Scientist: The target is a ferric uptake regulator family protein from Bacillaceae: MSTDEYLLFLKQNGYHITNQRRVLISFFCDRQDAELSAQQVIDHLKNTNKRISFDTVYKNLSLFVELGFLNCREDETTKTFSLNIVDSPVYY

The starting antibody Fv, numbered sequentially along each chain, is: VH: EVQLQQSGPELVKPGASVKISCKTSGYTFTNHNMYWVKQSLGKSLEWIGGNNFLRNIATYKQFFKGKATLTVDKSSSTAYMELRSLTSEDSAVYYCARGARYLIYLFDFWGQGTSVTVSS VL: DIVMTQSQKFMSTSVGDRVSVTCKSSQNIDSYLAWYQQKPGQSPKALIYSASTRFSGVPDHFTGSGSGTDFTLTISNVQSADLAEYFCQQIITTPTTFGGGTKLEIK

The two are predicted to dock like this:
């Protein structure tokens, strides 16, 4: 799925399309093989946008796991997030 | 196999109410929104509304607010539409239709239709 | 509300012909358009979504095209089984709305 398809899903389900949600979705869509902790995501985004709160990023990552946009994997001490590769918006 | 099985035809008098059921099988009921569509004889399709499971709400096209009530029974994987204060304009075939997972207004599976005839 | 217009209500064709069913939206819907087929006495069946993507099991002689406001369903090498009514639907905004339908007759 593309960034625009994820954003349409959010809008159609009554979620606000905030700038951070747009940035996060685009970020993972551009890095489809990345598996990153919340801190690693923030560190990448702070290189390009200095006004990002950890709490807000973590809440949005958690929402995206609940919506099925992201996978969350926990290995002993580390929680990582990756794009859930969806081939088609139809058969899920 | 995904199946949407609707209740049988209804012949009713003006002013009455009718409740149509749509029993589903072959998928996780709450993973897909359930919508209802009206088709009057020889006419186009008209979206009535649906149940959004993610937000746990019913949504309606404005015209059908006060006419239709959309409910679900998660334990039986069944959706319901109640139509009240029936008039001849309500005579139609009514479909339940499942929304696709991520294109939620794409109706990928449809029930067989329930004919409602309002006559005096 | 977005109005979907199918200007041809009836079309008559012969087996083996190529026919184009058109659909116009009253405003830009990008590519968020679906096509449905309804055979006599049956419920609608999804054919195409996102303007040009076929559903699984839909024959490849059905082709969707267009974006913005102008969309086309092309049926090449028409077969007798293609006798149906064809509806477009915009799936971008609520209320989701359908075109008036195009009935395809096979001579």
């Amino acid at each position: 799925m593309s960034t625009d398809e994820y954003l349409l899903f959010l809008k159609q389900n009554g979620y606000h399309i905030t700038n951070q949600r747009r940035v996060l979705i685009s970020f993972f869509c551009d890095r489809q093989d990345a598996e990153l902790s919340a801190q690693q995501v923030i560190d990448h985004l702070k290189n390009t946008n200095k006004r990002i709160s950890f709490d807000t990023v973590y809440k949005n990552l958690s929402l995206f796991v609940e919506l099925g946009f992201l996978n969350c994997r926990e290995d002993e001490t580390t929680k990582t997030f990756s794009l859930n590769i969806v081939d088609s918006p139809v058969y899920y | 196999e995904v199946q949407l099985q609707q209740s049988g035809p209804e012949l009713v008098k003006p002013g009455a109410s009718v409740k149509i059921s749509c029993k589903t099988s072959g998928y996780t009921f709450t993973n897909h929104n359930m919508y209802w569509v009206k088709q009057s004889l020889g006419k186009s399709l008209e979206w009535i509304g649906g149940n959004n499971f993610l937000r746990n709400i019913a949504t309606y096209k404005q015209f059908f607010k006060g006419k239709a009530t959309l409910t679900v029974d998660k334990s039986s994987s069944t959706a319901y539409m109640e139509l009240r204060s029936l008039t001849s304009e309500d005579s139609a075939v009514y479909y339940c239709a499942r929304g696709a997972r991520y294109l939620i207004y794409l109706f990928d599976f449809w029930g067989q239709g329930t004919s409602v005839t309002v006559s005096s | 509300d977005i109005v979907m217009t199918q200007s041809q209500k009836f079309m008559s064709t012969s087996v083996g012909d190529r026919v184009s069913v058109t659909c116009k939206s009253s405003q830009n819907i990008d590519s968020y358009l679906a096509w449905y087929q309804q055979k006599p006495g049956q419920s609608p069946k999804a054919l195409i979504y996102s303007a040009s993507t076929r559903f699984s099991g839909v024959p490849d002689h059905f082709t969707g095209s267009g974006s913005g406001t102008d969309f086309t369903l092309t049926i090449s090498n028409v077969q007798s089984a293609d006798l149906a009514e064809y509806f477009c639907q915009q799936i971008i905004t609520t209320p989701t709305t359908f075109g008036g339908g195009t009935k395809l007759e096979i001579k």

Colleague: All the structures and binding effects here are computed estimates, untested by experiment.

Scientist: Does VL Ile92 to Glu, in CDR-L3, compromise binding relative to the starting parent?

Colleague: No, it is predicted to match the parent, which stays. Both residues hydrogen-bond to target Gln12 through their backbone, so the side chain probably matters little.

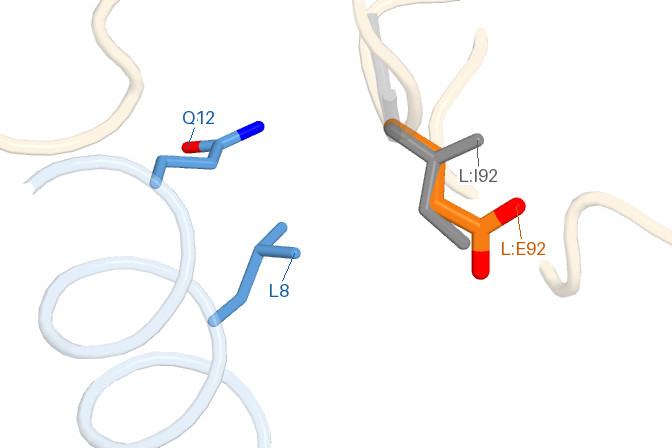
VL Ile92 to Glu, with the old side chain gray, the new one orange, and target Leu8 and Gln12 blue. In every panel, a dashed line is a polar contact in that particular model; the text goes by what most predictions agree on, which may be fewer bonds.

Scientist: Combining VH Asn33 to Gln, Leu54 to Lys and Ile104 to Met, one swap in each heavy-chain CDR, would impair recognition. True?

Colleague: True, predicted recognition suffers badly. In the parent, VH Leu54 lies against target Phe9, Asn13, Tyr15 and Leu67, VH Ile104 meets target Phe9 and Gln12, and VH Asn33 grazes target Asn13. The mutant cannot be placed reliably. Lysine's charge may suit that largely hydrophobic patch poorly, but no single swap can be blamed.

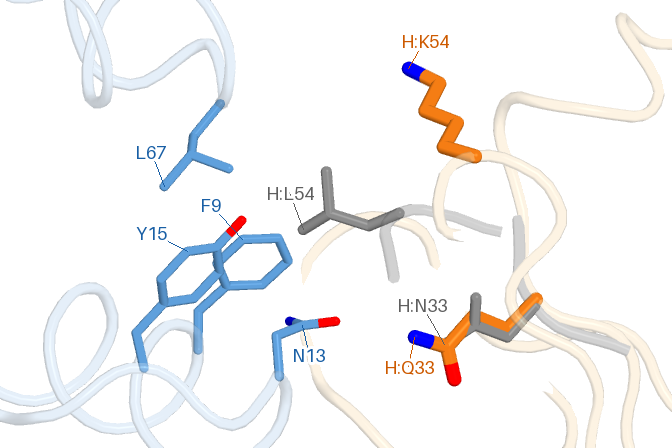
VH Leu54 to Lys and Asn33 to Gln, overlaid on the parent's pose beside target Phe9, Asn13, Tyr15 and Leu67.

Scientist: Does VH Asn52 to Arg, in CDR-H2, strengthen the binder's hold?

Colleague: No, modelled binding gets weaker. Arginine keeps the hydrogen bond to target Asn13 and adds one to the target's Gln12 backbone. Meanwhile VH Tyr102 gains a bond to the backbone of target Gly68 but leaves target Val86. The larger side chain may disturb the fit despite the extra bonds.

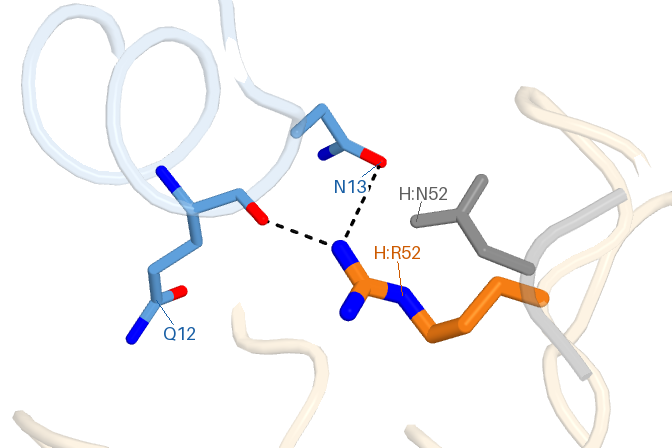
VH Asn52 to Arg, with target Gln12 and Asn13.

Scientist: If we swap VH Leu103 to Ile and Tyr105 to Arg, both in CDR-H3, does the binder hold on any differently?

Colleague: Yes, it is expected to lose much of its hold. The parent's leucine rests on target Pro89 and its tyrosine on target Gln12, while the mutant has no dependable pose. Branching near the backbone or trading a ring for a charge could upset the loop.

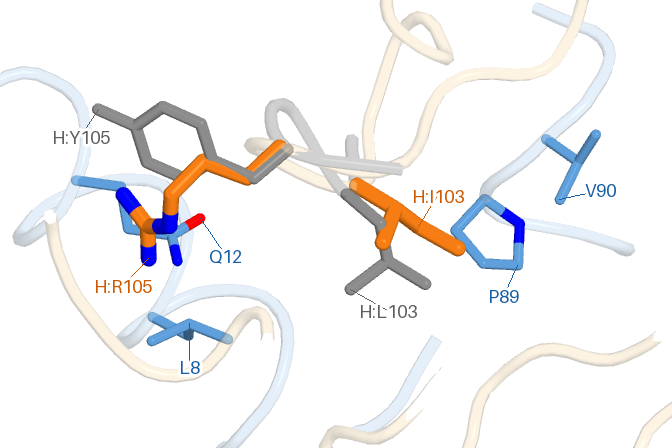
VH Leu103 to Ile and Tyr105 to Arg, overlaid on the parent's pose with target Leu8, Gln12, Pro89 and Val90.

Scientist: What is the expected outcome of VL Tyr49 to Asp, in the framework?

Colleague: Binding is likely impaired. The tyrosine hydrogen-bonds to target Ser88 and covers target Pro89 and Val90, whereas the short aspartate only brushes target Tyr91. VH Tyr102 also loses target Val86 and its backbone bond to target Pro89, and VH Leu103 comes off that proline. Losing the ring seems to loosen this whole stretch of target loop.

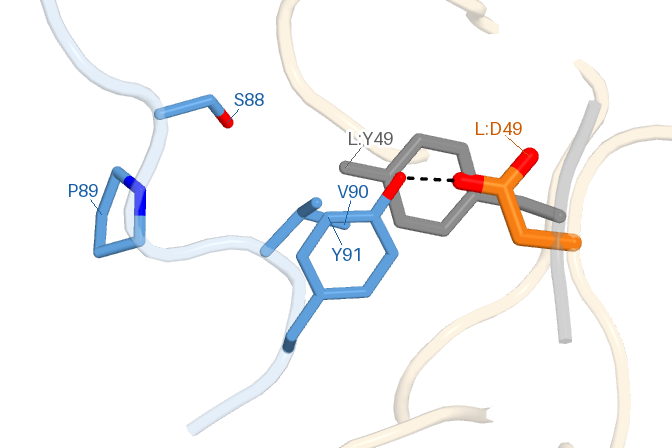
VL Tyr49 to Asp, with target Ser88, Pro89, Val90 and Tyr91.

Scientist: Does the VH Tyr102 to Pro mutant, in CDR-H3, bind more tightly than the parent?

Colleague: No, computed binding is weaker. Tyrosine nestles among target Met1, Phe9, Phe69, Val86 and Pro89, with a backbone-to-backbone hydrogen bond to the last. Proline reaches target Met1, Glu5 and Phe9, and the pose shifts. VH Arg101 picks up target Phe9 and Leu67, but VH Arg55 loses target Tyr15 and its bond to the target's Asn13 backbone, and VH Leu103 leaves target Pro89. Proline is probably too small to fill the ring's place.

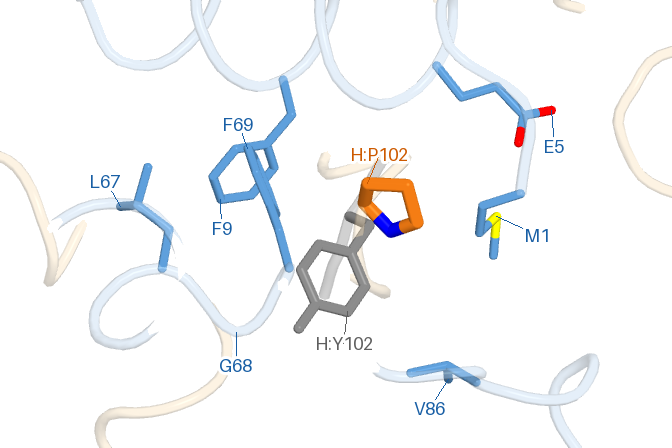
VH Tyr102 to Pro, with target residues including Met1, Glu5, Phe9, Phe69 and Val86.

Scientist: Does VL Phe55 to Met, in CDR-L2, compromise binding?

Colleague: No, the prediction matches the parent, so phenylalanine stays. Its ring leans on target Val90, while methionine only skims target Val90 and Tyr92. Close packing here appears dispensable.

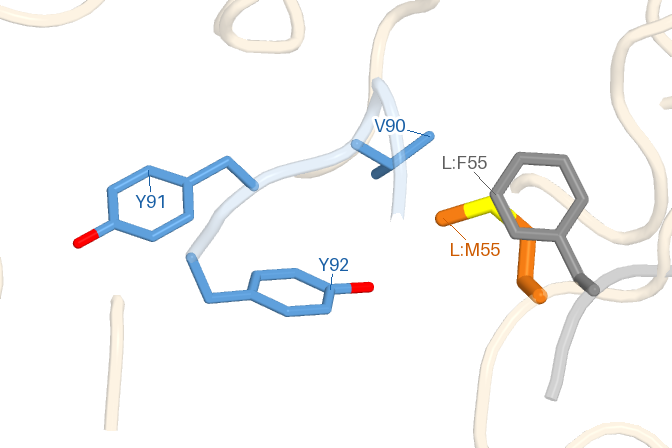
VL Phe55 to Met, with target Val90, Tyr91 and Tyr92.

Scientist: VH Leu103 to Ile and Tyr105 to Pro, with VL Phe55 to Ile, would impair recognition. True?

Colleague: True, and the predicted loss is large. The original residues touch target Pro89, Gln12 and Val90 respectively, but the mutant's placement is too uncertain to read. Proline may distort CDR-H3, although the isoleucine at VH 103, shared with an earlier poor mutant, is also a suspect.

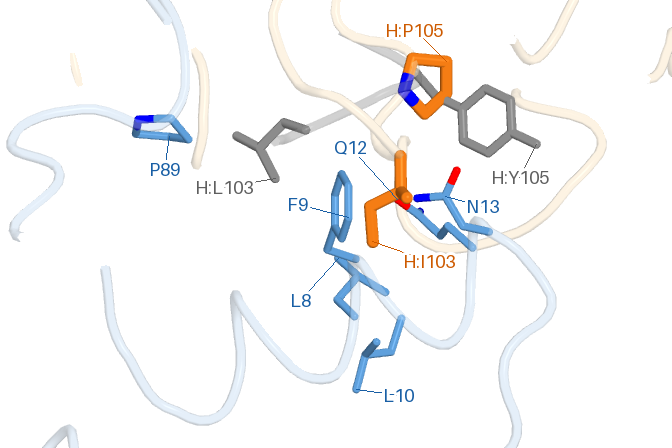
VH Leu103 to Ile and Tyr105 to Pro, overlaid on the parent's pose near target Phe9, Gln12 and Pro89.

Scientist: Does VL Tyr32 to Ser, in CDR-L1, strengthen the hold?

Colleague: No, modelled binding stays roughly where it is, and the parent is kept. Tyrosine sits against target Leu8, which serine hardly reaches. VH Arg55 loses target Tyr15 and its bond to the target's Asn13 backbone, and VH Tyr102 loses target Val86, so those contacts seem inessential.

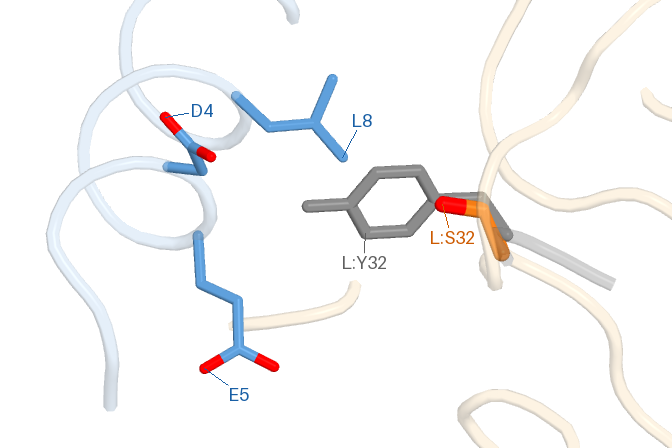
VL Tyr32 to Ser, with target Asp4, Glu5 and Leu8.

Scientist: With VH Tyr102 to Asn and Leu106 to Val, in CDR-H3, does the binder hold on differently?

Colleague: Yes, its predicted hold is far weaker, and no trustworthy pose emerges. In the parent, VH Leu106 only grazes target Val90, while VH Tyr102 fills the patch around target Phe9 and Phe69. A small polar residue in that hydrophobic spot is the likelier cause, though the swaps aren't separated.

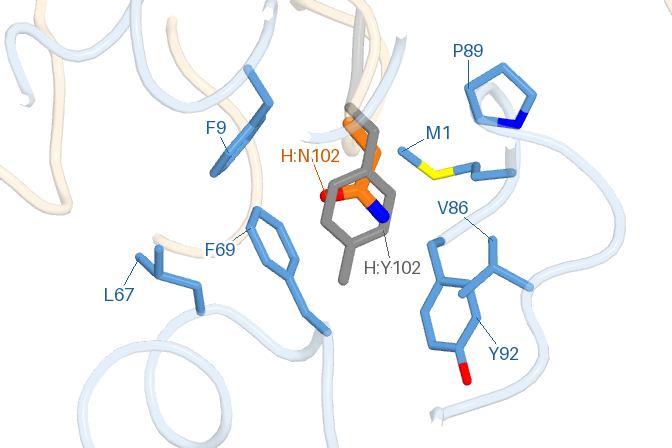
VH Tyr102 to Asn, overlaid on the parent's pose near target Met1, Phe9, Phe69, Val86 and Pro89.

Scientist: What should we expect from VH Leu103 to Val and Asp108 to Glu, also in CDR-H3?

Colleague: Likely weaker binding than the parent's. Glutamate reaches target Val90, where aspartate has no steady contact, and new contacts form elsewhere with target Gly68 and Leu8. But valine nearly lets go of target Pro89, and VL Tyr49 loses its bond to target Ser88. Those losses may outweigh the gains.

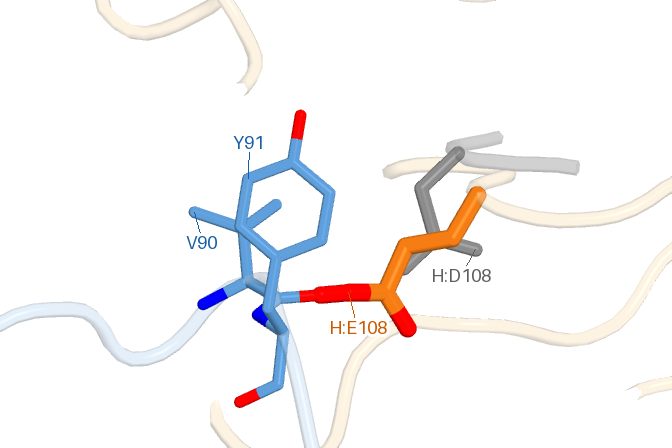
VH Asp108 to Glu, with target Val90 and Tyr91.

Scientist: Does the VH Tyr102 to Phe mutant bind more tightly?

Colleague: Yes, it is predicted to, and it becomes the parent. The ring keeps target Met1, Phe9 and Phe69, adds target Gly68, and gives up target Val86 and Pro89 as the pose shifts. VH Arg55 and Leu103 lose the same contacts as with proline at VH 102, which suggests that the ring makes the difference. Without a hydroxyl needing a polar partner, it may settle better into this hydrophobic patch.

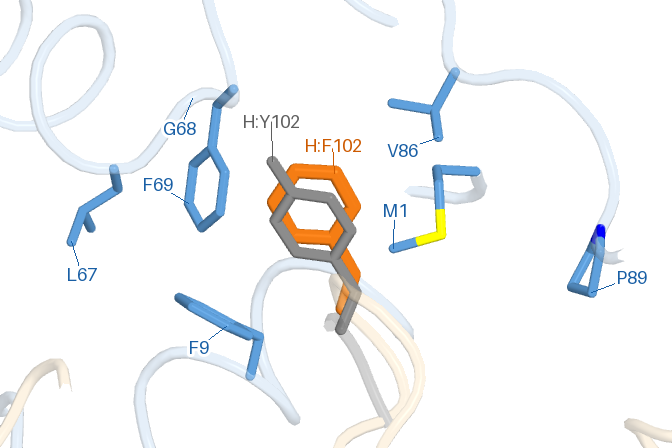
VH Tyr102 to Phe, with target residues including Met1, Phe9, Gly68 and Phe69.

Scientist: Do VH Asn52 to Leu and Tyr105 to His together compromise binding?

Colleague: Yes, by the prediction they do. Leucine cannot make asparagine's side-chain hydrogen bond to target Asn13 and finds no steady contact. Histidine replaces tyrosine's packing against target Gln12 with a hydrogen bond. Either change could be the costly one.

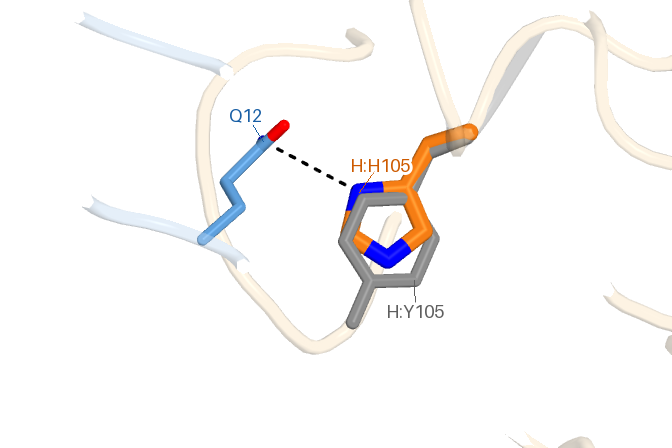
VH Tyr105 to His, with target Gln12.

Scientist: VL Ile92 to Val would impair recognition. True?

Colleague: Not true; computed recognition stays steady, and isoleucine is retained. Valine adds contact with target Leu8 and keeps the backbone bond to target Gln12. As with glutamate, the backbone seems to do the work.

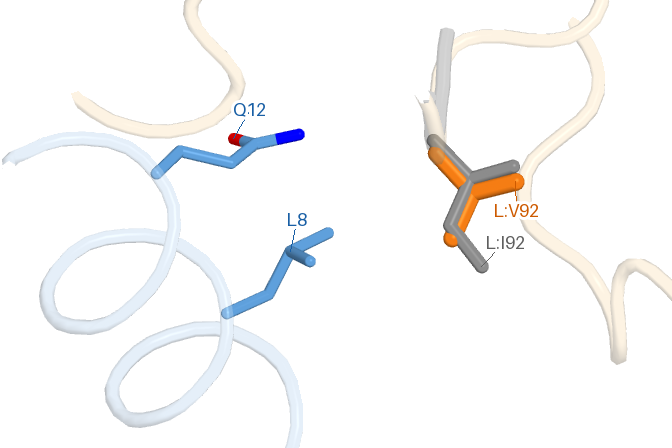
VL Ile92 to Val, with target Leu8 and Gln12.

Scientist: Do VL Ser31 to Lys and Tyr32 to Phe in CDR-L1, plus VL Phe55 to Leu, strengthen the hold?

Colleague: Yes, modelled binding strengthens, and all three carry forward. Serine has no steady contact, whereas lysine hydrogen-bonds to target Ser2 and lies along target Glu5, forming a salt bridge. VL Phe32 keeps target Glu5 and Leu8 and adds target Asp4. VL Leu55 holds target Val90 but drops target Pro89, and VH Leu103 now meets target Glu5. A long, positive side chain plausibly suits this acidic end of the helix, but the credit belongs to the group.

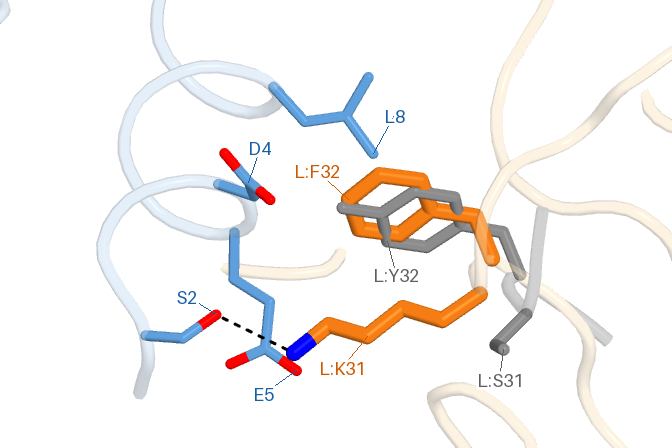
VL Tyr32 to Phe and Ser31 to Lys, with target Ser2, Asp4, Glu5 and Leu8.

Scientist: If we swap VL Tyr49 to Glu and, in CDR-L3, VL Thr94 to Glu, does the hold change?

Colleague: Yes, it is predicted to hold on better, and this becomes the parent. The contacts don't explain why. VL 49 trades packing against target Pro89 for a like charge near target Glu5, and VL 94 has no steady contact before or after. The earlier aspartate at VL 49 displaces a tyrosine with more to do, so the ring may be easier to spare in this parent.

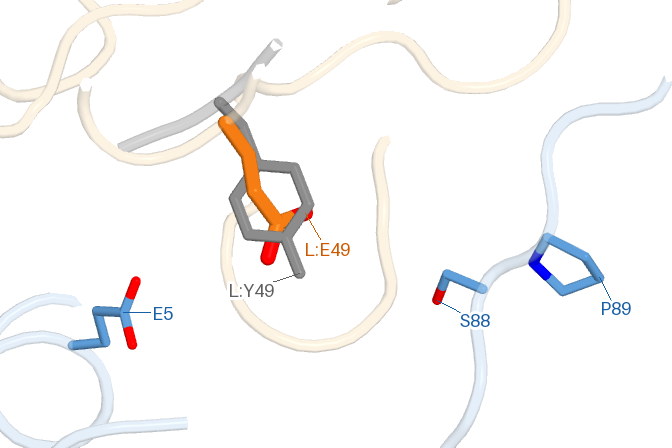
VL Tyr49 to Glu, with target Glu5, Ser88 and Pro89.

Scientist: What is the expected outcome of VH Arg101 to Ile and Phe102 to Tyr in CDR-H3, with VL Ile92 to Leu?

Colleague: Binding is likely much impaired. The arginine brushes target Phe9 and Gly68, and its replacement only the former. The tyrosine hydrogen-bonds to the backbone of target Leu67 and Gly68 but lacks target Val86, which phenylalanine touches in this parent. VL Leu92 keeps its backbone bond and adds target Leu8. A penalty for the hydroxyl fits the earlier single swap, but these contacts hardly account for so large a drop.

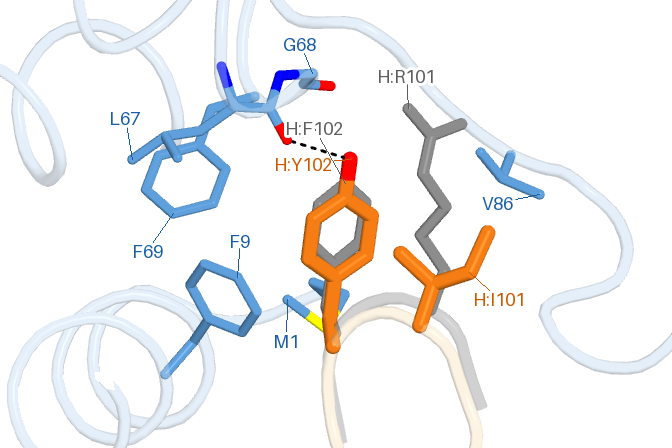
VH Phe102 to Tyr and Arg101 to Ile, with target residues including Phe9, Leu67, Gly68 and Val86.

Scientist: Does VH Asn52 to Thr, with VH Phe109 to Met in CDR-H3, give tighter binding?

Colleague: No, predicted binding is essentially unchanged, and neither swap is kept. Threonine loses the bond to target Asn13, and methionine skims target Pro89 where phenylalanine rests on target Tyr91. A new hydrogen bond from VL Gln37 to target Tyr92 may compensate.

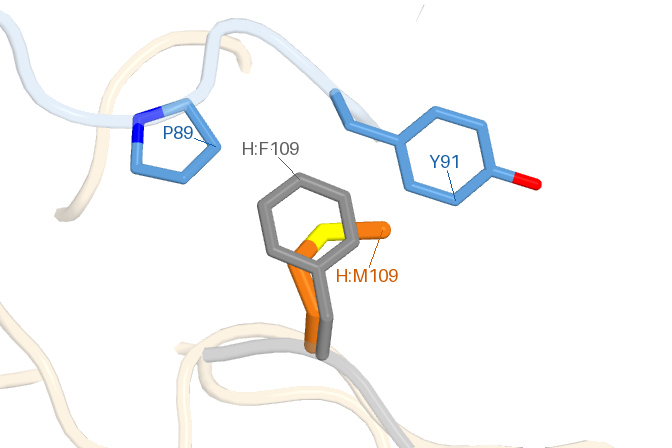
VH Phe109 to Met, with target Pro89 and Tyr91.

Scientist: Which design is best overall?

Colleague: The one carrying VH Phe102 with VL Lys31, Phe32, Glu49, Leu55 and Glu94. It is predicted to bind far better than the start, with a confidently modelled interface: VH: EVQLQQSGPELVKPGASVKISCKTSGYTFTNHNMYWVKQSLGKSLEWIGGNNFLRNIATYKQFFKGKATLTVDKSSSTAYMELRSLTSEDSAVYYCARGARFLIYLFDFWGQGTSVTVSS VL: DIVMTQSQKFMSTSVGDRVSVTCKSSQNIDKFLAWYQQKPGQSPKALIESASTRLSGVPDHFTGSGSGTDFTLTISNVQSADLAEYFCQQIITEPTTFGGGTKLEIK

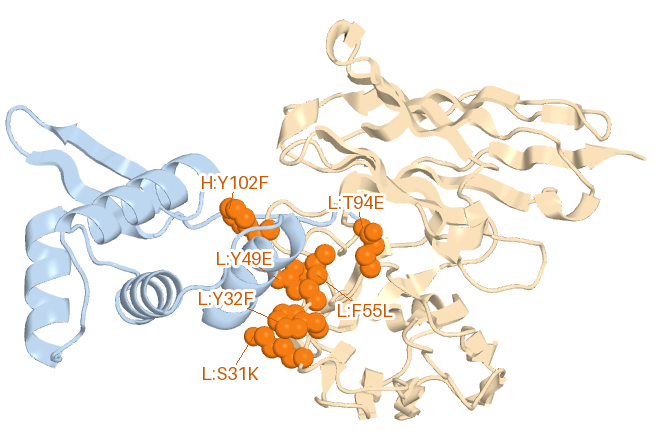
The final complex, with the target pale blue, the binder pale orange and side chains that differ from the start as orange spheres.

Scientist: So what does this target want from a binder?

Colleague: The predictions favor an aromatic ring at VH 102, preferably phenylalanine, against target Met1, Phe9, Gly68, Phe69 and Val86. That is the only gain isolated to one swap. Hydrophobic VH Leu54 and Ile104 also cover target Phe9, while VH Tyr105 and the backbones of VL 91 and 92 hold target Gln12. Lysine at VL 31 and phenylalanine at VL 32 face the helix around target Glu5, and are favored together with VL Leu55 on target Val90. The glutamates at VL 49 and 94 are favored as a pair, for unclear reasons.

VL 55 and 92 tolerate some variety. The predictions argue against proline at VH 102, arginine at VH 52 and, in the starting design, aspartate at VL 49. Every combination altering VH 54, 103, 104 or 105 also fares worse, so those are best left alone. Extra hydrogen bonds by themselves are a poor guide to predicted binding here.